# Shaping an Antibody Interface on an ABM Domain

The surface covered by the binder combines a helical stretch with a neighbouring loop and strand, and presents both charged and nonpolar side chains. It belongs to an ABM domain-containing protein from Halieaceae, and the binder is an antibody Fv. All structures and binding effects here are model predictions, and experiments might show otherwise.

Target sequence: MIIVTGTIESSEESIEAIKGAIAELEQATRAEEGCIDYVFSVELSRPDCIRIAEKWASKEALMAHMGQPHMATFQQAIAEHPPKSLDLKFFEAEETSLG

Starting Fv: VH: EVQLVESGGGLVQPGGSLRLSCAASGFTITFSGIHWVRQAPGKGLEWVAGIDIDEGDTYYADSVKGRFTISADTSKNTAYLQMNSLRAEDTAVYYCARDLFFGLGALDYWGQGTLVTVSS VL: DIQMTQSPSSLSASVGDRVTITCRASQFDKDAIVAWYQQKPGKAPKLLIYGDSFLHSGVPSRFSGSGSGTDFTLTISSLQPEDFATYYCQQDYDHRLTFGQGTKVEIK

Folding the sequences together gives this model.
């Protein structure tokens, strides 16, 4: 299983401008084979900051996602309202329990 | 749409310098890798340099290391290749290309290329 | 340092033929992934296949990629007149890219 965590630093105005594009991206991505979780969230204490959480069944599923048309559409929307920074981290992981 | 436009090519003497520009539109280079790939007349593709703009990391082919410098200006959405100590074997069409998202290492969009000729 | 060796260096085929191009990496890398490009004379290359086997957007389904370890293939299931071009494989190892020497496909 692949876990993706991310942080986008932007502005409240830019985030508002791309909310529709984000919703469309989430809907299309959640329909992909191997997508377990896919969500963008605004931090409550930093409304100019987006947190990204993704969960993919396999590396192959994530690689297929990167080439999807809805990713290209989203990248075009982002270019109109560019963030200040993006940081993504990828983890190969297995779910575990604490007890 | 996604577009990459190279400029700055031309005729230069051996030992000279030239700076290539790669202007991007339709995406922000901040989230992409940018690579320079060259093609000598009648030859195949040769990777020259790459930059991971988000991480600030740069990478070079052994043939150009120490002579070429790749850089980016995110405020202008533009990448650059500074070429110093040019040699005849550096004569080529130079393409800039986008590295599709984070470690795929696949170049999904390419510019039209700009010709660099190193000749006495 | 990974070197990519393509075979054949050129071939000639008829419309409708199945064409296979191979690419071999000089060393094994369990995380190795390969991309394939098409280049027509006087034009920039175009991405066909990424991640060994994934078809880039807008690429006809007659193109397919396969392989693992050190051996990778590009297949054109039914060659068309517009497929006259030079094809390149390429590997990414630690953000350093290596291209194969190219395979020229000529239509009879």
């Amino acid at each position: 299983m692949i876990i993706v965590t991310g942080t986008i630093e932007s502005s409240e105005e830019s985030i508002e401008a791309i909310k529709g594009a984000i919703a469309e991206l989430e809907q299309a991505t959640r329909a992909e084979e191997g997508c377990i979780d896919y969500v963008f969230s605004v931090e409550l204490s930093r409304p100019d900051c987006i947190r990204i959480a993704e969960k993919w069944a396999s590396k192959e599923a994530l690689m297929a996602h990167m080439g999807q048309p809805h990713m290209a559409t989203f990248q075009q929307a982002i270019a109109e309202h560019p963030p200040k920074s993006l940081d993504l981290k990828f983890f190969e992981a297995e779910e575990t329990s604490l007890g | 749409e996604v577009q990459l436009v190279e400029s700055g090519g031309g005729l230069v003497q051996p030992g000279g310098s030239l700076r290539l520009s790669c202007a991007a539109s339709g995406f922000t280079i901040t989230f992409s890798g940018i690579h320079w790939v060259r093609q000598a007349p009648g030859k195949g593709l040769e990777w020259v340099a790459g930059i991971d703009i988000d991480e600030g990391d740069t990478y070079y082919a052994d043939s150009v290391k120490g002579r070429f410098t790749i850089s980016a200006d995110t405020s202008k959405n533009t990448a650059y290749l500074q070429m110093n100590s040019l040699r005849a074997e550096d004569t080529a069409v130079y393409y800039c290309a986008r590295d599709l998202f984070f470690g795929l290492g696949a170049l999904d969009y390419w510019g039209q290329g700009t010709l660099v000729t190193v000749s006495s | 340092d990974i070197q990519m060796t393509q075979s054949p260096s050129s071939l000639s085929a008829s419309v409708g033929d199945r064409v296979t191009i191979t690419c071999r990496a000089s060393q094994f890398d369990k995380d190795a992934i390969v991309a394939w490009y098409q280049q027509k004379p006087g034009k920039a290359p175009k991405l066909l296949i990424y991640g060994d086997s994934f078809l880039h957007s807008g690429v006809p389904s007659r193109f397919s990629g396969s392989g693992s370890g050190t051996d990778f293939t590009l297949t054109i299931s039914s060659l068309q007149p517009e497929d006259f071009a030079t094809y390149y494989c390429q590997q990414d190892y630690d953000h350093r890219l290596t291209f194969g020497q190219g395979t020229k496909v000529e239509i009879k």

Binder residues are marked HC (heavy chain) or LC (light chain) and numbered sequentially along each chain; unmarked residues belong to the target. Each step is compared with the parent sequence, the best design so far.

## Step 1. HC F31R

The HC F31R substitution is predicted to reduce affinity for the target. It replaces an aromatic ring in CDR-H1 with a positive charge, but neither version adopts a reliable pose, so contacts cannot explain the decline. The change is discarded.

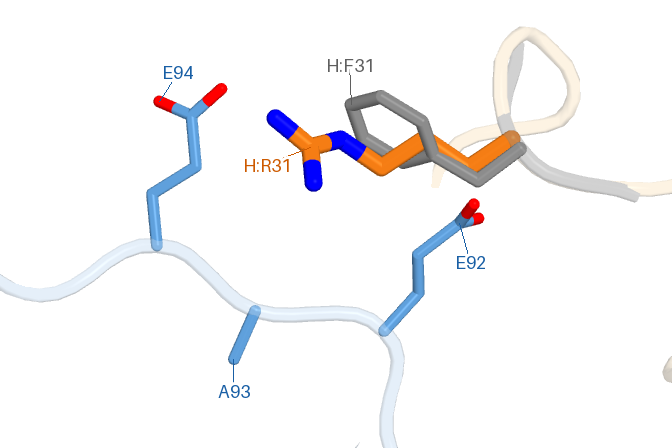
HC F31R near Glu92, Ala93 and Glu94, with the old binder overlaid on the new pose, the old side chain gray, the new one orange and target residues blue. Only one of the repeated predictions is pictured each time, with dashes for its possible hydrogen bonds; only those that persist from model to model count as bonds in the text.

## Step 2. HC T28L + LC I33Y

In the HC T28L + LC I33Y variant, predicted recognition of the target is better. A defined pose emerges, with HC Leu28 in CDR-H1 resting on Ala79, Pro82 and Pro83, a nonpolar patch suited to leucine. LC Tyr33 in CDR-L1 hydrogen-bonds to Lys59 and lies against both it and Met63. Either could anchor the complex, and both enter the parent sequence.

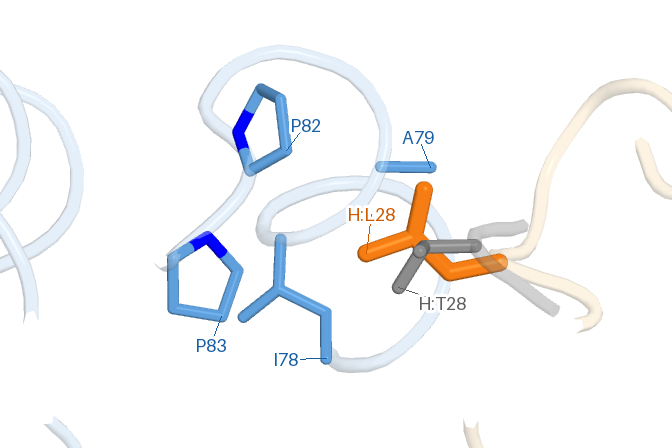
HC T28L beside Ile78, Ala79, Pro82 and Pro83.

## Step 3. HC G103L + LC H56F

Introducing HC G103L + LC H56F is expected to lower binding. Both positions previously lacked stable contacts; now HC Leu103 in CDR-H3 meets Met66 and LC Phe56 in CDR-L2 grazes Gly67. However, the hydrogen bonds from HC Glu1 to Gln76 and HC Arg98 to Gln75 disappear, as does the contact between HC Leu28 and Ala79. These losses may outweigh the added packing, and the pair is dropped.

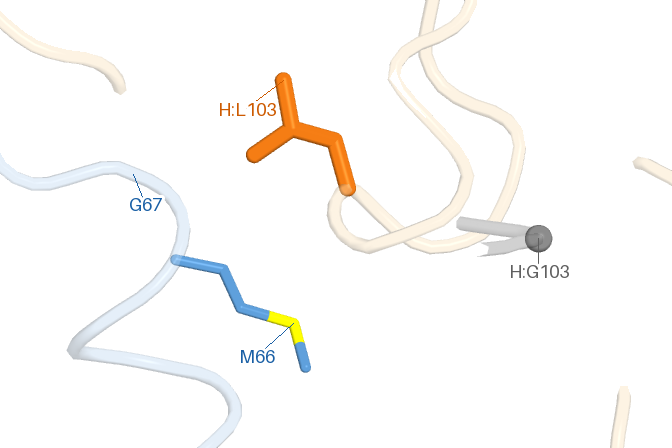
HC G103L near Met66 and Gly67, with the old binder overlaid on the new pose.

## Step 4. HC R98M + LC G51N + LC F54M

With HC R98M + LC G51N + LC F54M, modelled binding falls far below that of the parent sequence. No dependable pose remains. Methionine cannot reproduce the hydrogen bond from HC Arg98 to Gln75. In CDR-L2, asparagine adds bulk where LC Gly51 brushed Met63, and LC Phe54 gives up the ring that covered Glu60, Met63 and Ala64. Any of these could be responsible, and none is kept.

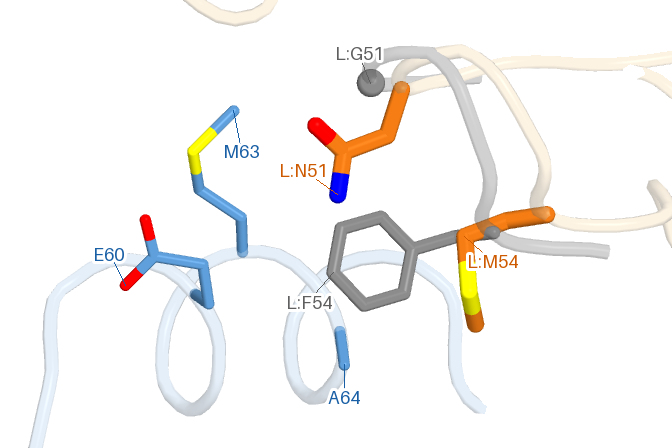
LC F54M and LC G51N with Glu60, Met63 and Ala64.

## Step 5. HC I53P + LC S53K

For HC I53P + LC S53K, the computed verdict on binding is favorable. LC Ser53 made no lasting contact, whereas the longer, positive lysine lies along Glu60 and forms a salt bridge with it. HC position 53, in CDR-H2, stays off the target, while HC Leu100 gains contact with Met66. The charge pair is a plausible cause, though proline may help by stiffening its loop. Both are carried forward.

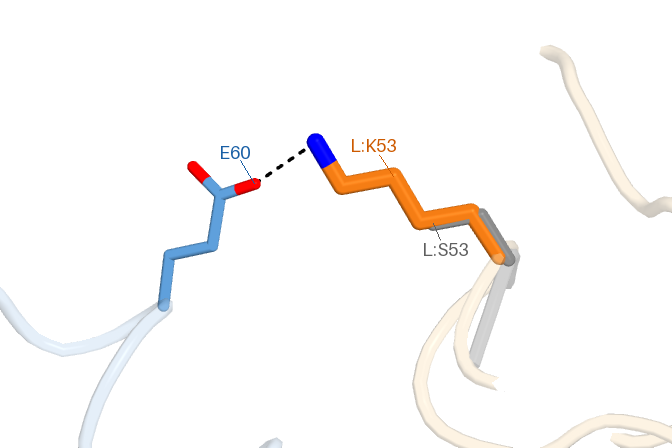
LC S53K beside Glu60.

## Step 6. LC Y50N

There is reason to expect that LC Y50N makes binding much weaker. This framework tyrosine hydrogen-bonds to the backbone of Met63, Ala64 and Gly67 and rests against Gly67; with asparagine, the pose becomes uncertain. Asparagine is also polar, but probably too short to reach the same backbone atoms, and it lacks the ring. Tyrosine stays.

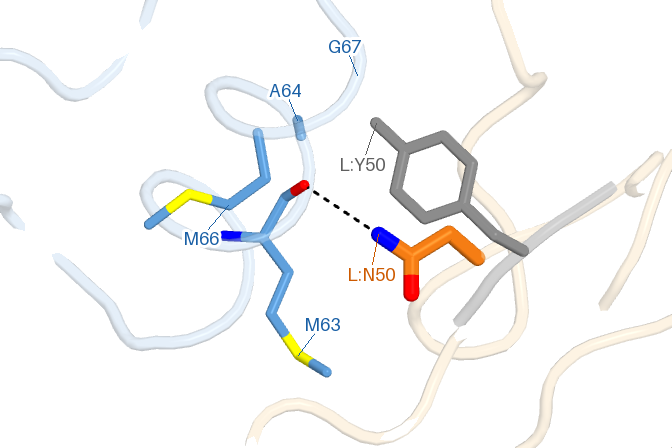
LC Y50N with Met63, Ala64, Met66 and Gly67.

## Step 7. HC L28V + LC K53R

The HC L28V + LC K53R combination is essentially neutral for predicted affinity. The shorter valine keeps Ala79 but loses Pro82, while arginine preserves the salt bridge to Glu60 without lysine's packing. Retaining the nonpolar and positive character of these positions seems sufficient. The parent sequence stands.

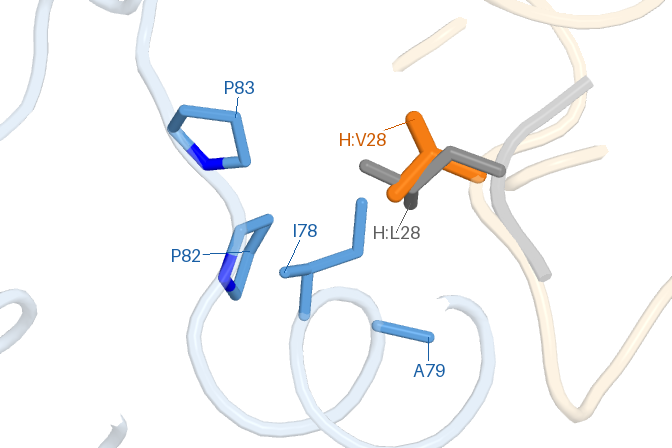
HC L28V beside Ile78, Ala79, Pro82 and Pro83.

## Step 8. HC T30Q + HC F102G + LC H56F

In the HC T30Q + HC F102G + LC H56F variant, modelled recognition is intact. None of the original residues engaged the target steadily, and their replacements only skim Lys84, Met66 and Gly67, respectively. HC Phe101 trades Phe90 for Met71 and Leu88, LC Tyr50 gains Met63, and HC Leu100 loses Gly67. These exchanges appear to balance, and the changes are not retained.

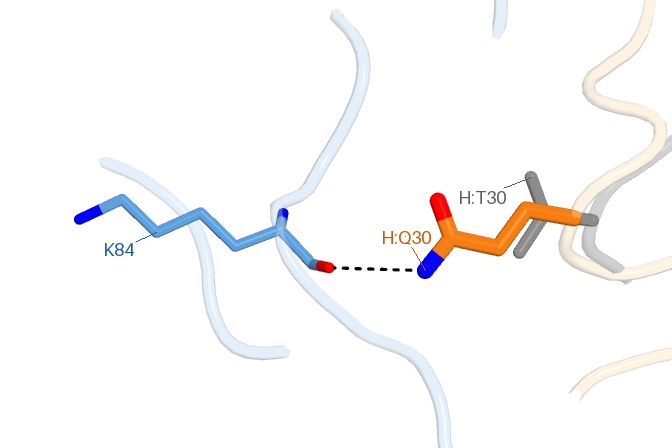
HC T30Q near Lys84.

## Step 9. HC Y109F + LC Y50F

Introducing HC Y109F + LC Y50F is predicted to lower binding. HC position 109, in CDR-H3, makes no stable contact either way. LC Phe50 still rests on Gly67 but, lacking the hydroxyl, forfeits the backbone hydrogen bonds, and HC Leu100 loses Gly67. Together with step 6, this suggests that LC position 50 needs both ring and hydroxyl, although the HC change may contribute. Both tyrosines remain.

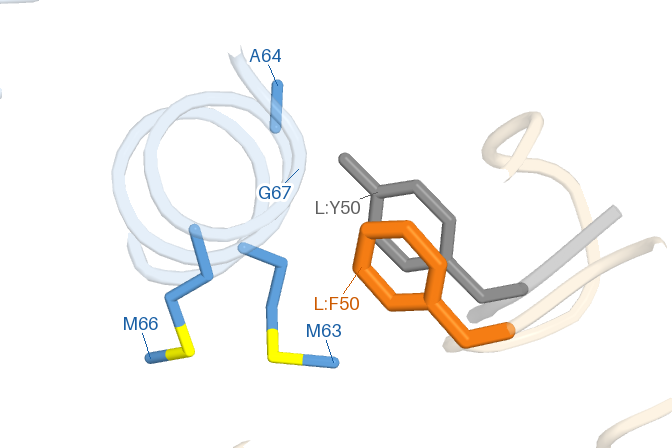
LC Y50F with Met63, Ala64, Met66 and Gly67.

## Step 10. HC F27N + LC F54Y

With HC F27N + LC F54Y, computed binding is down against the parent sequence. HC position 27, in CDR-H1, exchanges a glancing contact with Ala79 for similarly faint ones with Pro82 and Pro83. LC Tyr54 hydrogen-bonds to the Glu60 backbone and packs against Met63 and Ala64, where phenylalanine covered Glu60 and Ala64. Yet the pose shifts and HC Leu100 leaves Met66 and Gly67, perhaps costing more than the new bond supplies. Neither change is adopted.

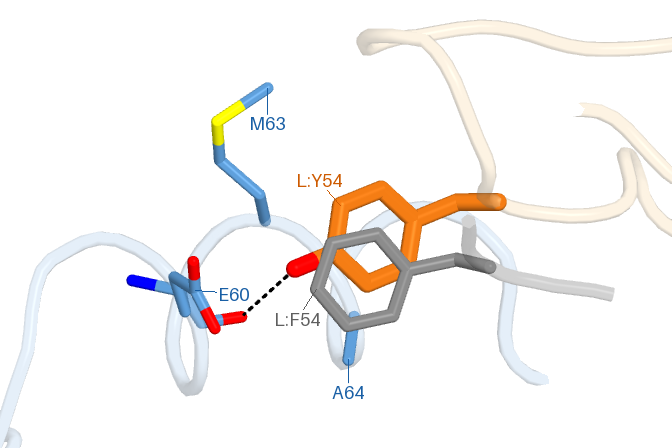
LC F54Y with Glu60, Met63 and Ala64.

## Step 11. LC H56F

For LC H56F, the predicted binding verdict is neutral. Phenylalanine just reaches Gly67, which histidine did not, while HC Leu100 loses Met66 and LC Tyr33 stops packing against Lys59. Histidine is retained. The result points toward HC G103L as the liability in step 3, though the parent sequence differed there.

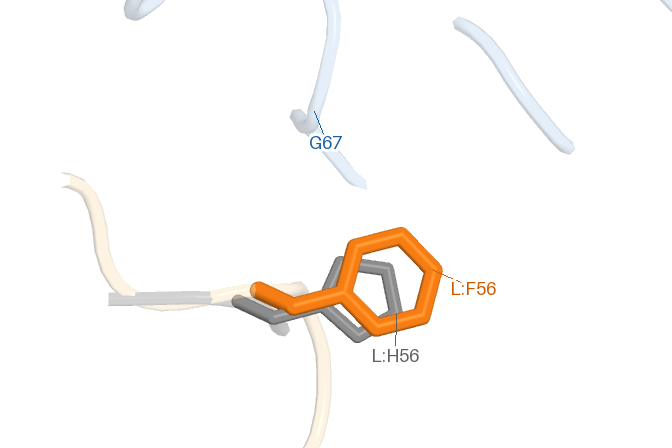
LC H56F near Gly67.

## Step 12. HC T30Q

HC T30Q is expected to make binding neither stronger nor weaker. Neither side chain at this CDR-H1 position holds a contact, and HC Leu100 again loses Met66 without evident cost. Threonine stays. Since two of the changes in step 8 are neutral alone, the ring of HC Phe102 is probably dispensable.

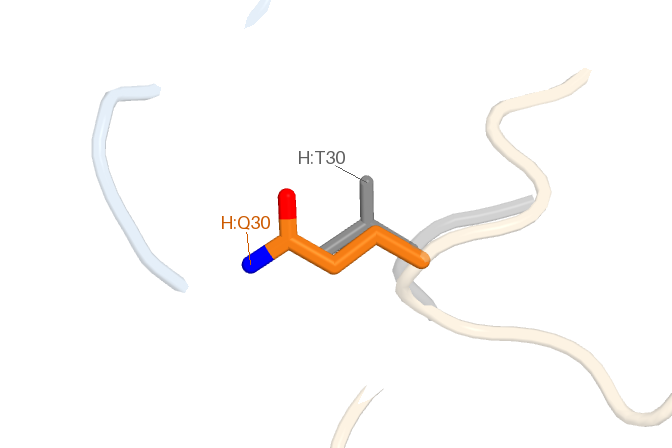
HC T30Q, with no target residue near enough to draw.

## Step 13. HC D54Q + LC V34A + LC F54I

The HC D54Q + LC V34A + LC F54I combination greatly enhances predicted affinity. In CDR-H2, HC Gln54 hydrogen-bonds to the Leu86 backbone, where aspartate had no steady partner. Removing a negative charge may also help, since HC Glu55 now lies near the like-charged Asp87. LC Ile54 adds Met63 to the Glu60 and Ala64 contacts of phenylalanine, and LC Tyr50 shifts its packing from Gly67 to Met63. LC position 34, in CDR-L1, remains out of contact. The gain cannot be apportioned, and all three join the parent sequence.

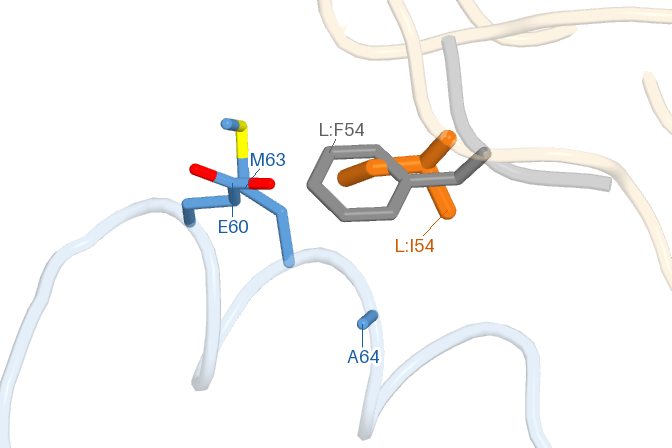
LC F54I with Glu60, Met63 and Ala64.

## Step 14. HC L28H + HC L104V

In the HC L28H + HC L104V variant, computed recognition is poorer. The more polar histidine keeps Ala79 and Pro82 but loses Ile78. In CDR-H3, HC Leu104 lay against Met63, whereas valine only brushes Met66; HC Phe31 also loses Ser85. Thinner nonpolar packing is a likely explanation, and both leucines stay.

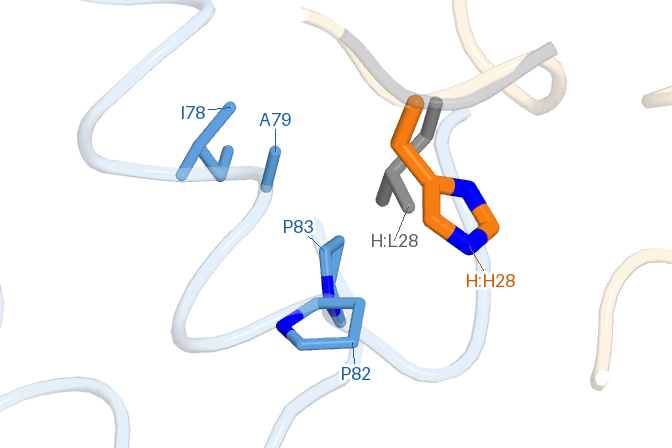
HC L28H beside Ile78, Ala79, Pro82 and Pro83.

## Step 15. LC G51Y + LC I54R

Introducing LC G51Y + LC I54R is expected to lower binding sharply. LC Tyr51 presses against Glu60 and Met63, where glycine hardly reached Met63. LC Arg54 keeps only Ala64 of isoleucine's partners and forms no salt bridge with Glu60. LC Tyr33 and LC Tyr50 both lose Met63, and HC Leu100 loses Met66, suggesting that the added bulk displaces established contacts. The pair is rejected.

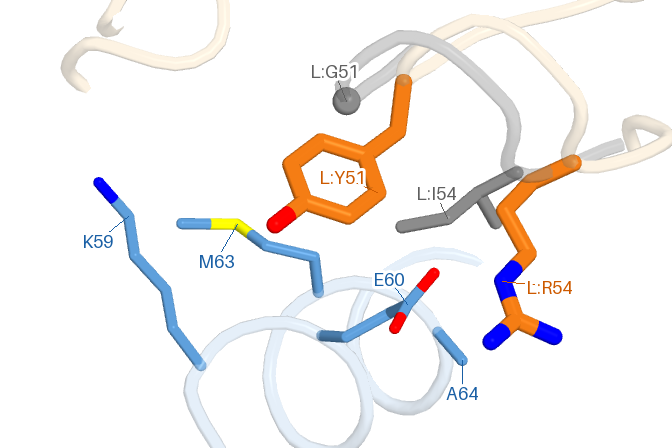
LC I54R and LC G51Y with Lys59, Glu60, Met63 and Ala64.

## Step 16. HC D108A

With HC D108A, modelled binding is up against the parent sequence. Neither residue at this CDR-H3 position contacts the target steadily, so contacts do not account for the gain. Removing the charge might alter the loop's conformation or electrostatics. The change is kept.

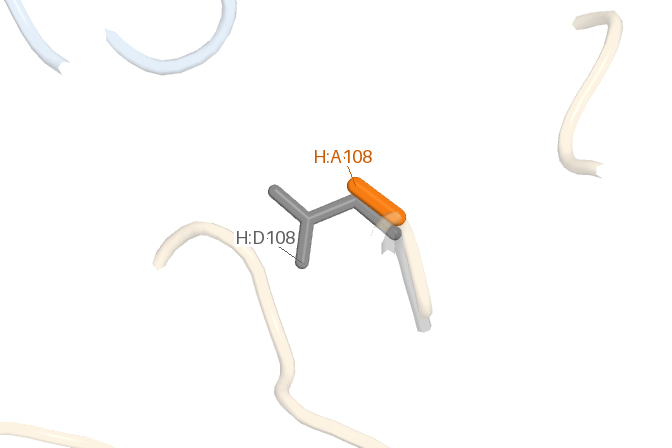
HC D108A, with no target residue near enough to draw.

## Step 17. LC S57A

For LC S57A, the computed verdict on binding is neutral. Both small side chains rest on Pro69 from CDR-L2, so the hydroxyl appears unnecessary. Serine is retained.

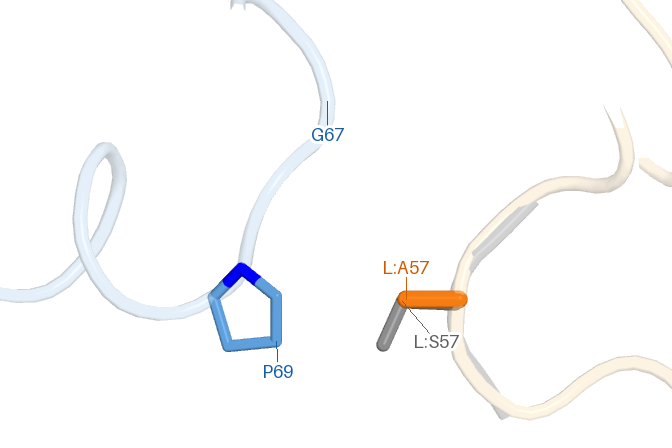
LC S57A beside Gly67 and Pro69.

## The resulting design

The best design comes from step 16 and carries HC T28L + I53P + D54Q + D108A and LC I33Y + V34A + S53K + F54I. Its interface is modelled with confidence, and its predicted binding is far better than at the start.

Final Fv: VH: EVQLVESGGGLVQPGGSLRLSCAASGFLITFSGIHWVRQAPGKGLEWVAGIDPQEGDTYYADSVKGRFTISADTSKNTAYLQMNSLRAEDTAVYYCARDLFFGLGALAYWGQGTLVTVSS VL: DIQMTQSPSSLSASVGDRVTITCRASQFDKDAYAAWYQQKPGKAPKLLIYGDKILHSGVPSRFSGSGSGTDFTLTISSLQPEDFATYYCQQDYDHRLTFGQGTKVEIK

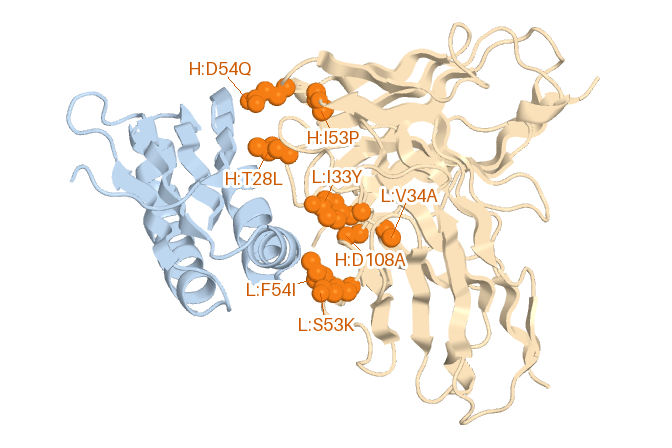
The final complex, with the target pale blue, the binder pale orange and side chains that differ from the start as orange spheres.

## What the target asks of a binder

The predictions favor nonpolar cover around Met63 and Met66, supplied by LC Ile54 and HC Leu100, Phe101 and Leu104, together with a tyrosine at LC position 50 to bond to the target backbone. Beside this core, they favor LC Tyr33 and LC Asp31 at Lys59, and a positive side chain at LC position 53 facing Glu60. The rest of the surface suits an aliphatic residue at HC position 28, HC Phe31 against Pro83, Ser85 and Leu86, and hydrogen bonds from HC Gln54 to the Leu86 backbone and HC Arg98 to Gln75. Away from the contacts, alanine is preferred to aspartate at HC position 108.

The predictions most clearly discourage replacing LC Tyr50. On the weaker evidence of combined changes, they also argue against enlarging LC Gly51 or HC Gly103, placing polar side chains at LC position 54, and shortening HC Leu104.